# Side-chain requirements of a minibinder for a Burkholderiales adenylyltransferase

A tryptophan near the start of the target chain is the most distinctive residue of this site, which spans a helical stretch and a neighbouring strand. The target is an adenylyltransferase/cytidyltransferase family protein from Burkholderiales, possibly a single domain of it, and the binder is a 75-residue miniprotein.

Target sequence: MKLSDWSRLGLAELRPIGYTSGVFDFFHLGHAHYLSVCKSYCTTLVVGVDVDELVTARKGTGKPVDSFPVRVESVCRHGAADFVIEMSLSNDEILQKLRPEIYFIPDNRSLSVERLDLLRHLSIELVVVPYTHGISSTLLTGVGRLP

Starting binder: MITKEEIQEILEKADNPLAALLLLLQVLEERGPTEEEIEEALDKIMERFGAFMSKRGKKKLKRIKKKFVEKVREQ

The predicted pose of the binder on its target:
Amino acid sequence: MKLSDWSRLGLAELRPIGYTSGVFDFFHLGHAHYLSVCKSYCTTLVVGVDVDELVTARKGTGKPVDSFPVRVESVCRHGAADFVIEMSLSNDEILQKLRPEIYFIPDNRSLSVERLDLLRHLSIELVVVPYTHGISSTLLTGVGRLP
Amino acid sequence: MITKEEIQEILEKADNPLAALLLLLQVLEERGPTEEEIEEALDKIMERFGAFMSKRGKKKLKRIKKKFVEKVREQ
């Protein structure tokens, strides 16, 4: 029996694996729609959620509105994601360890040349998902926080 | 055989339930896993990472556990 036969059996059932990351603060219909589109491409969707300290460093005092545990719970509760990862510091490390078949980004983001080269080296497909920035602030205010 | 302490050490190094699964399965494969060791390892993953799994994710891990147990019984 090959060394990895047991591991490969478990992993084969989970594939194709998709990965995406984000803040997911004040989880709303836009987040839910984005994750649902990601899920439609893969058997298993893994979602990285930024820790509070990273969000505060990027967005300033008062962010995030929801703490890391609340944001993780929101992502898990809405059901498109299968697993959540606490984002340590780098998507590159997660991509190398997880080796997903697909990496998703919203269409309002771009990747460095280094990240693109990493995806090519690891044979990870990049899928750019249209983000729901067209959802009006009135609609988001009317729906509010998803349960 | 793998001890509960060794399982705990591996789980503390893992960043997520999939990494934990891979690390534990590698160690168990090297040592020839028993049905009980597979149950313990996957139950510890569920315990450690439960807050990081959706209902669908938990069902996936339970299905994987069942398949590994069945594989050991067939040997």

Every structure, and every gain, loss or unchanged result, is estimated by computation rather than measured. Each mutant is made from, and compared with, the best design so far, called the incumbent. Residues belong to the binder unless labelled as the target's.

## 1. E29->L and S54->H

Both positions lie in loops. E29 contacts target L3, S4 and W6, while S54 hydrogen-bonds to the backbone of target A81 and D82. The pair is predicted to destabilize the complex greatly. L29 shifts to target L9, and H54 retains only the bond between backbones, suggesting that a ring cannot replace the small hydroxyl.

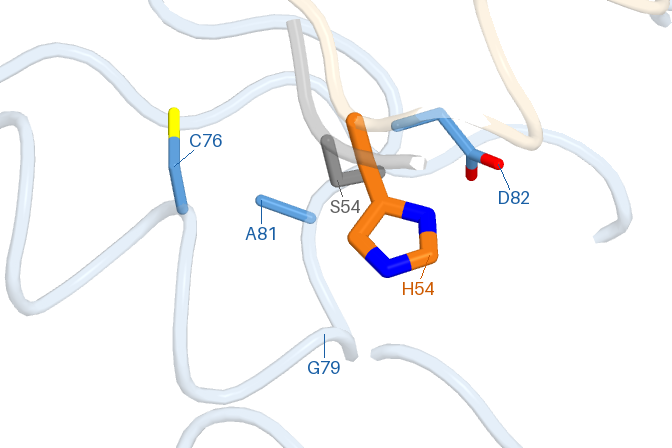
S54->H beside target C76, G79, A81 and D82, with the old side chain gray, the new one orange and target residues blue. Here and below, any dashes link polar atoms that lie close in one sampled model; the text goes by what most predictions agree on, which may be fewer bonds.

## 2. D15->E and R56->I

D15 grazes target K97; R56, in helix 4, hydrogen-bonds to the backbone of target G79 and A80, near the like charge of target K39. Predicted stability is essentially unchanged, so the incumbent stays. E15 forms a salt bridge with target K97, while I56 gives up both hydrogen bonds and the repulsion, effects that may cancel.

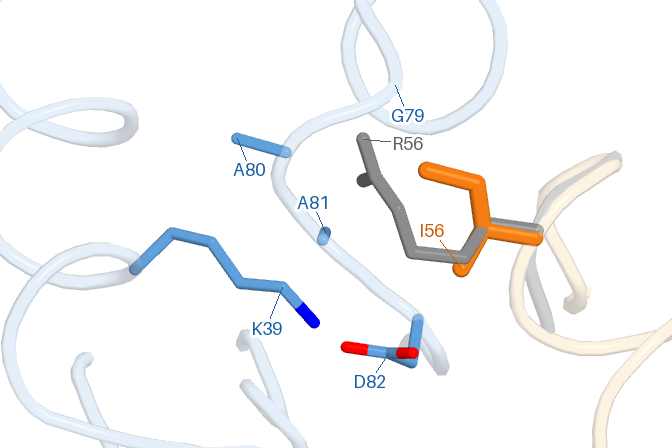
R56->I near target K39, G79, A80, A81 and D82.

## 3. F52->D, G57->E and K71->M

Loop residue F52 rests against target F68, V72 and V84. In helix 4, G57 skims target D82 and F83, and K71 lies on target W6. Severe destabilization is predicted, and the mutant finds no reliable binding mode. Placing acids beside a hydrophobic patch and beside target D82 is a plausible cause.

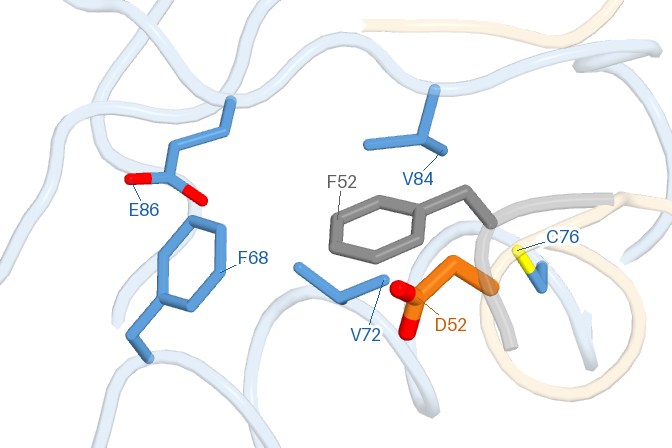
F52->D, overlaid on the earlier pose, with target F68, V72, C76, V84 and E86.

## 4. L25->Y and S54->A

L25, in helix 2, only brushes target W6 and S7; S54 bonds to the backbone of target A81 and D82. These mutations are predicted to destabilize the complex. Y25 reaches target L11, but A54 lacks the hydroxyl for side-chain hydrogen bonds, which may account for the loss.

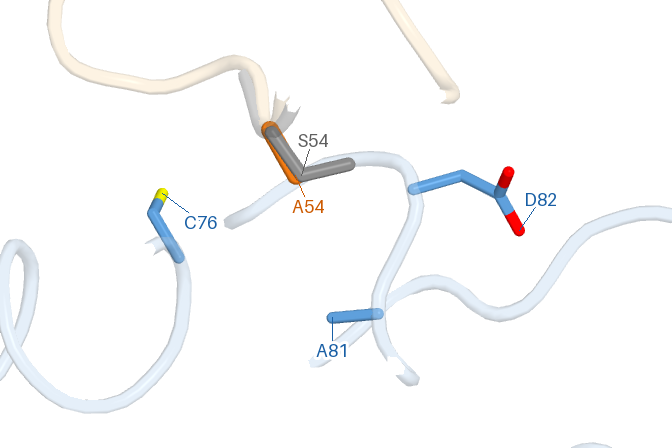
S54->A with target C76, A81 and D82.

## 5. E29->Y and M53->Q

E29 meets target L3, S4 and W6, and loop residue M53 leans on target F83. The complex is predicted to be strongly destabilized. Y29 makes no lasting contact, and Q53 still meets target F83, though a polar amide probably suits that ring less well.

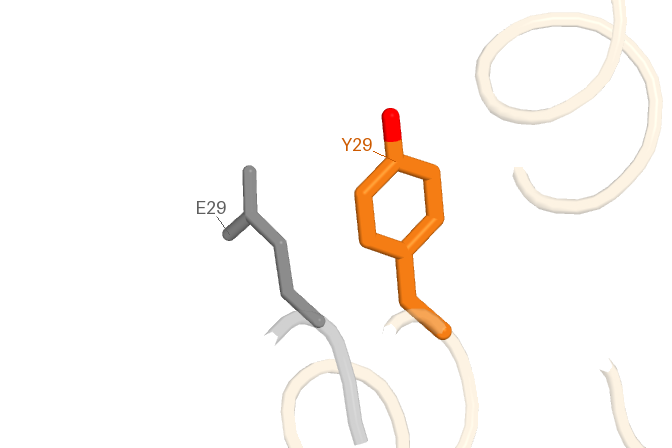
E29->Y, with the old binder overlaid on the new pose and no target residue near enough to draw.

## 6. L25->I and G57->A

L25 lies at the fringe of target W6 and S7, and G57 at that of target D82 and F83. The prediction is a destabilized complex. Both new residues engage these neighbours more fully, yet S54 loses its side-chain hydrogen bonds. The added methyl at 57 may push that loop away.

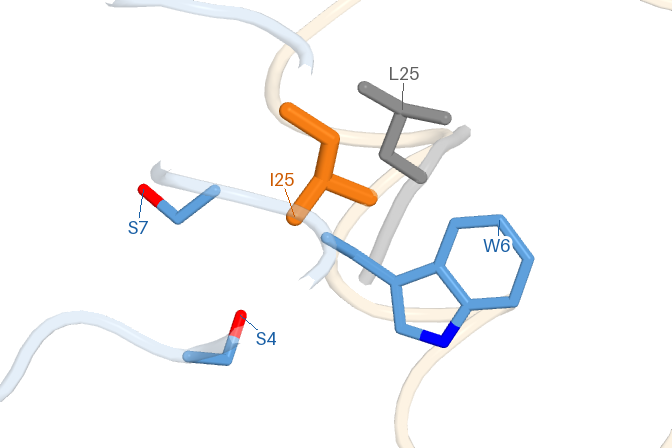
L25->I beside target S4, W6 and S7.

## 7. E29->F, G57->V and K71->M

E29 and K71 both touch target W6, while G57 sits just off target D82 and F83. Together the mutations are predicted to destabilize the complex sharply. F29 spreads over the target's N-terminus and M71 moves to target D5, R8 and L9. V57 presses on target D82 and F83, and S54 again loses its side-chain bonds, consistent with crowding.

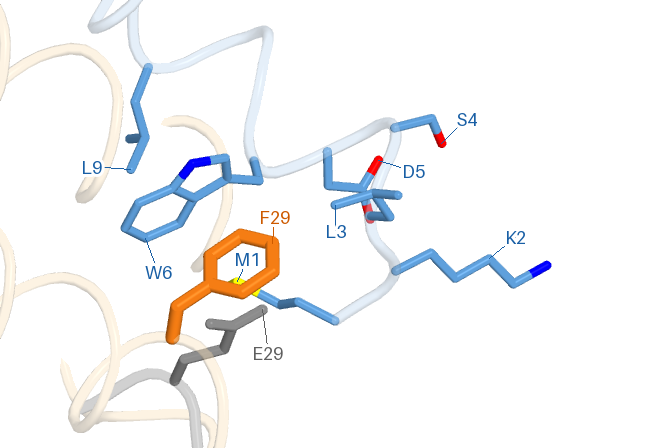
E29->F among target M1, K2, L3, S4, D5, W6 and L9.

## 8. S54->A, R63->Q and Q75->E

S54 bonds to the target backbone, R63 in helix 4 forms a salt bridge with target E13, and terminal Q75 grazes target M1 and W6. This mutant is predicted to destabilize the complex. Neither Q63 nor E75 holds a contact, and the missing hydroxyl and salt bridge may both contribute.

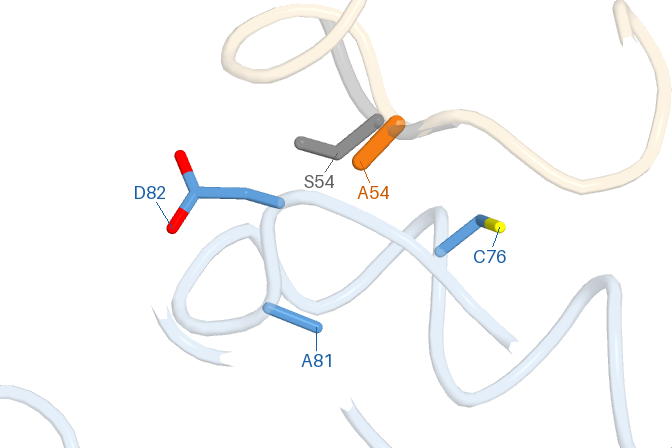
S54->A next to target C76, A81 and D82.

## 9. L25->M, S54->T and R56->S

L25 brushes target W6 and S7, while S54 and R56 bond to the backbone of the target loop from G79 to D82. The predicted effect is neutral, and the incumbent stands. M25 settles against target W6 and S7, and S56 hydrogen-bonds to target D82. T54 preserves the serine's bonds, presumably because it too carries a hydroxyl.

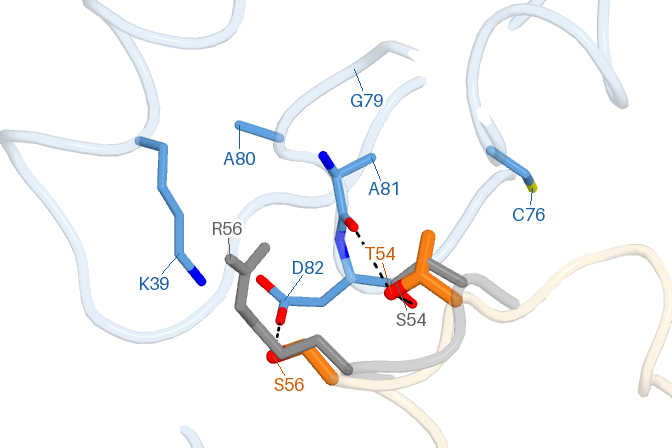
S54->T and R56->S with target K39, C76 and G79 to D82.

## 10. L18->F, M53->Y and K71->Q

L18, in helix 2, and M53 both contact target F83; K71 contacts target W6. A large destabilization is predicted. F18 adds target I17, V46 and L98, but P17 leaves target F83 and Q71 disengages. Y53 remains on target F83, so two new rings may overfill that region.

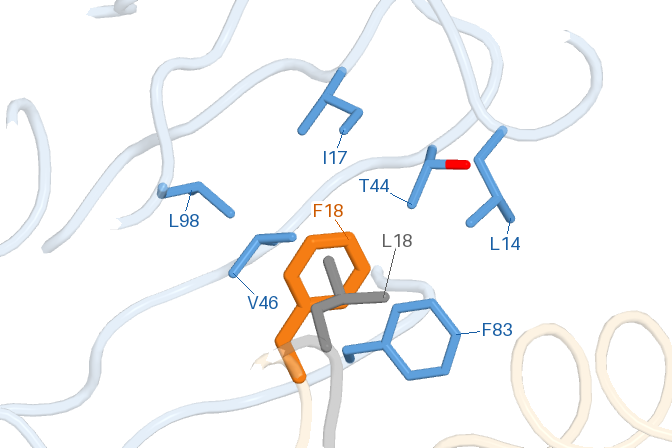
L18->F among target L14, I17, T44, V46, F83 and L98.

## 11. D15->R, E29->P and K67->L

D15 grazes target K97, E29 contacts target L3, S4 and W6, and K67 in helix 4 pairs with target E13. The combination is predicted to stabilize the complex and becomes the incumbent. R15 and P29 make little or no contact, whereas L67 trades the salt bridge for packing against target L9 and E13. L25 also gains a backbone hydrogen bond to target S7. Hydrophobic burial or a stiffer loop could be responsible, but no mutation is isolated.

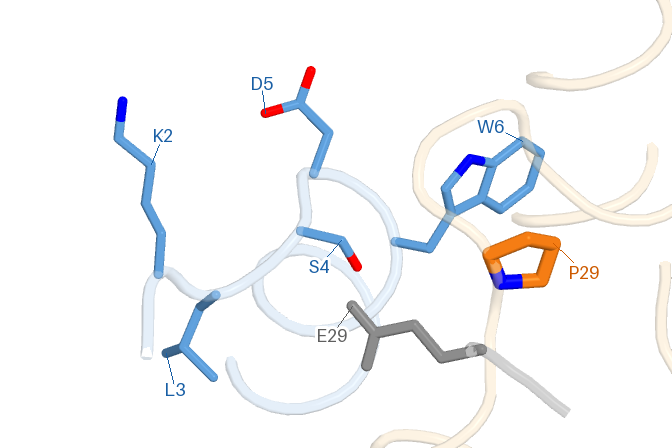
E29->P near target K2, L3, S4, D5 and W6.

## 12. E30->K, S54->A and G57->E

Loop residue E30 skims target W6, while S54 bonds to target A81 and D82 and G57 lies close by. The complex is predicted to be severely destabilized, with no dependable docking arrangement. Removing the hydroxyl while adding an acid beside target D82 probably disrupts this anchor.

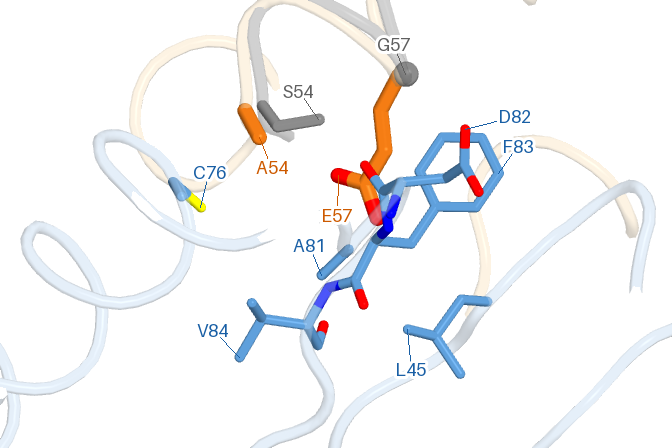
S54->A and G57->E, overlaid on the earlier pose, with target L45, C76 and A81 to V84.

## 13. R15->L and K71->N

R15 has no persistent partner, and K71 lies along target W6 and L9. Destabilization is predicted. L15 only skirts the target, and N71 keeps both neighbours, but L25 loses its bond to target S7. The shorter asparagine may cover the tryptophan less well.

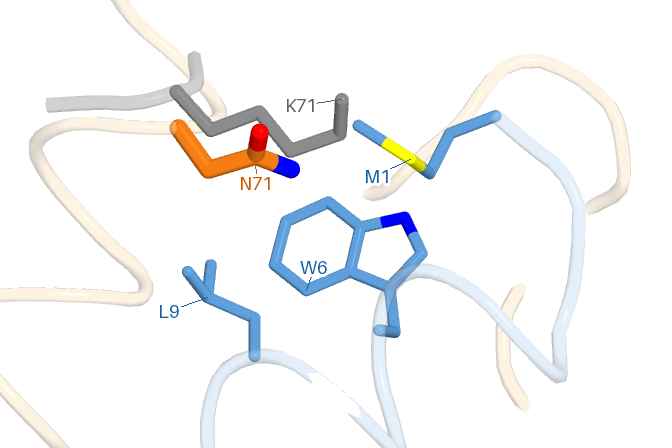
K71->N with target M1, W6 and L9, the old binder overlaid on the new pose.

## 14. N16->I, L18->H and G57->V

Loop residue N16 touches target I85, L18 nestles among target L14, I17, F83 and L98, and G57 borders target D82 and F83. The mutations are predicted to destabilize the complex greatly, leaving its geometry uncertain. A polar ring in a hydrophobic pocket and bulk at 57 are both plausible causes.

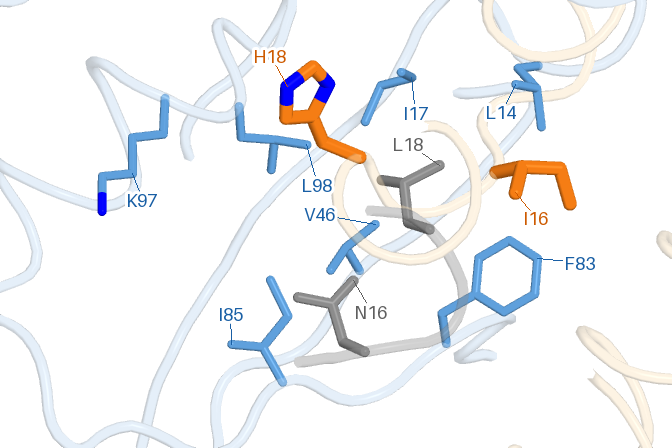
L18->H and N16->I, overlaid on the earlier pose, with target L14, I17, V46, F83, I85, K97 and L98.

## 15. N16->Q and F52->V

N16 contacts target I85, and F52 covers target F68, V72 and V84. Here the prediction is strong destabilization. Q16 keeps its partner, V52 retains only target V84, and L18 slips from target I17 and L98. The contacts alone do not explain so large a loss.

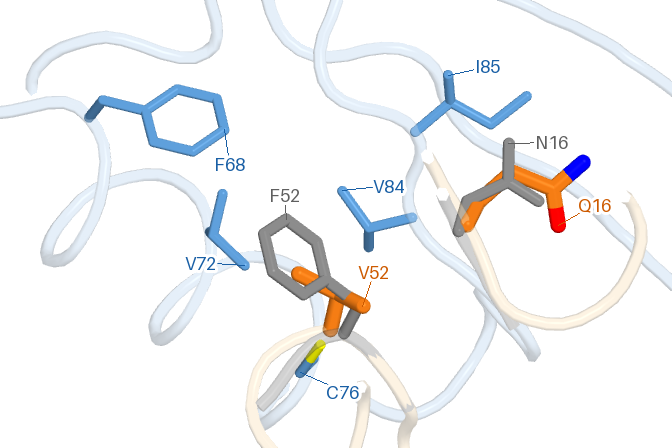
F52->V and N16->Q with target F68, V72, C76, V84 and I85.

## 16. L25->M and L28->M

L25 now lies against target S7, G10 and L11, and loop residue L28 against target W6. The two methionines are predicted to stabilize the complex, and both are carried forward. They keep the same packing partners, while P29 gains target S4 and W6 and R56 forms a salt bridge with target D82. Flexible, unbranched chains may fit this helix surface better.

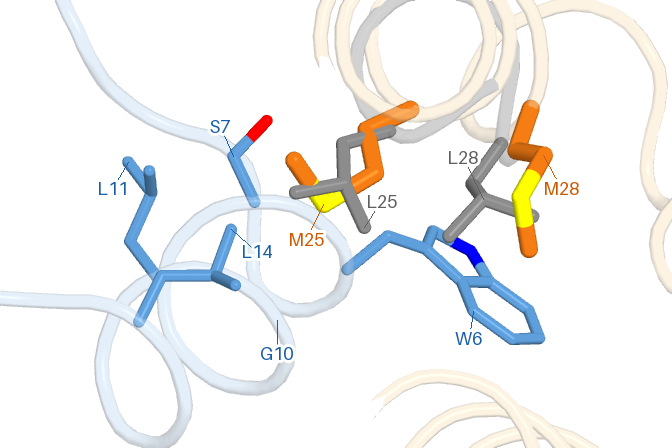
L25->M and L28->M along target W6, S7, G10, L11 and L14.

## 17. S54->F and K71->V

S54 bonds to the backbone of target A81 and D82; K71 contacts target W6 and L9 and pairs with target D5. The mutant is predicted to destabilize the complex severely, and no trustworthy placement emerges. Phenylalanine probably cannot fit the serine's niche, and valine cannot form the salt bridge.

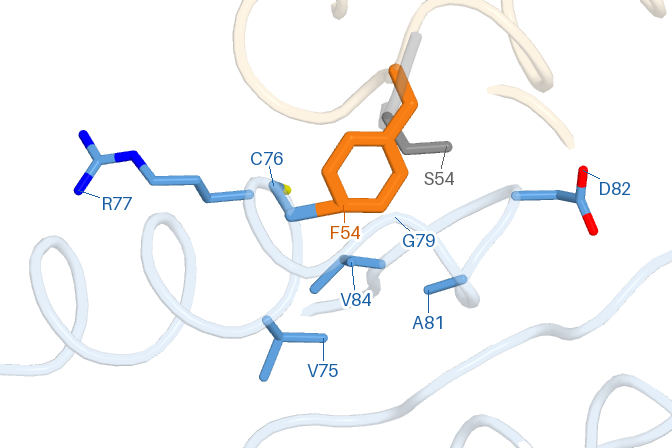
S54->F, overlaid on the earlier pose, with target V75, C76, R77, G79, A81, D82 and V84.

## 18. L21->V, M25->I and F52->K

In helix 2, L21 grazes target L14 and M25 contacts target S7, G10 and L11; F52 covers target F68, V72 and V84. Marked destabilization is predicted. V21 changes little, I25 loses target L11, and K52 abandons the hydrophobic packing for a salt bridge with target E86, apparently a poor exchange.

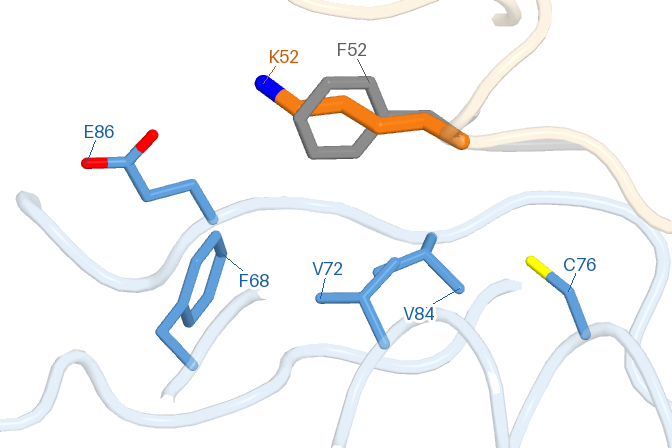
F52->K with target F68, V72, C76, V84 and E86.

## 19. L18->I and F52->L

L18 touches target L14 and L98, and F52 rests on target F68, V72 and V84. This pair is predicted to stabilize the complex and replaces the incumbent. I18 reaches target I17, V46, F83, I85 and L98, while L21 and L22 also gain contacts. L52, like valine earlier, keeps only target V84 and its backbone bond, so a better-filled pocket at 18 is the likelier, though unproven, explanation.

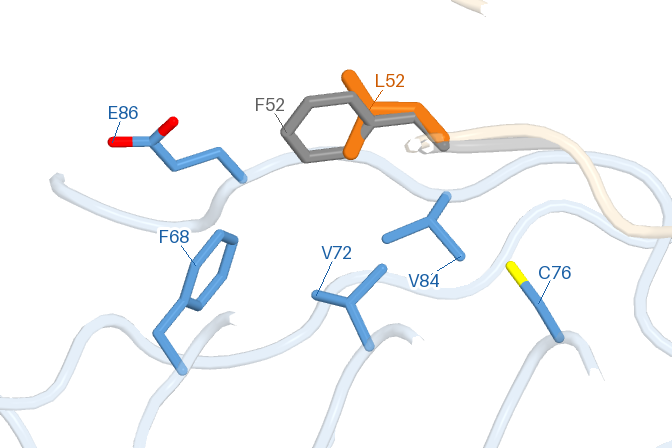
F52->L with target F68, V72, C76, V84 and E86.

## The resulting design

Mutant 19 is the best overall, with a confidently modelled interface and far greater predicted stability of the complex than at the start. It carries D15->R, L18->I, L25->M, L28->M, E29->P, F52->L and K67->L.

Final binder: MITKEEIQEILEKARNPIAALLLLMQVMPERGPTEEEIEEALDKIMERFGALMSKRGKKKLKRIKKLFVEKVREQ

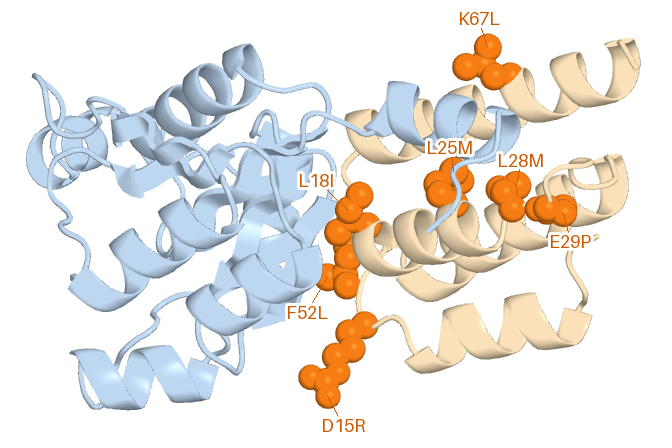
The final complex, with the target pale blue, the binder pale orange and the mutated side chains as orange spheres.

## What the target asks of a binder

Because the mutations came in groups, these preferences are inferences. Around target F83, the predictions favor aliphatic packing: isoleucine at 18, supported by P17, L21 and M53. Along the strand edge they favor leucine or phenylalanine at 52, bonded through its backbone to target V84, a small hydroxyl residue at 54, and glycine at 57. Position 56 appears tolerant.

On the helix bearing target W6, they favor methionine at 25 and 28, proline in the loop at 29, leucine at 67, and retention of F68 and K71, with R63 paired to target E13.

The predictions disfavor rings at 18, 29 and 54, alanine at 54, charge or valine at 52, replacement of M53, and added bulk at 57. Extra contacts are not in themselves expected to help, particularly when the hydrogen bonds of S54 are lost.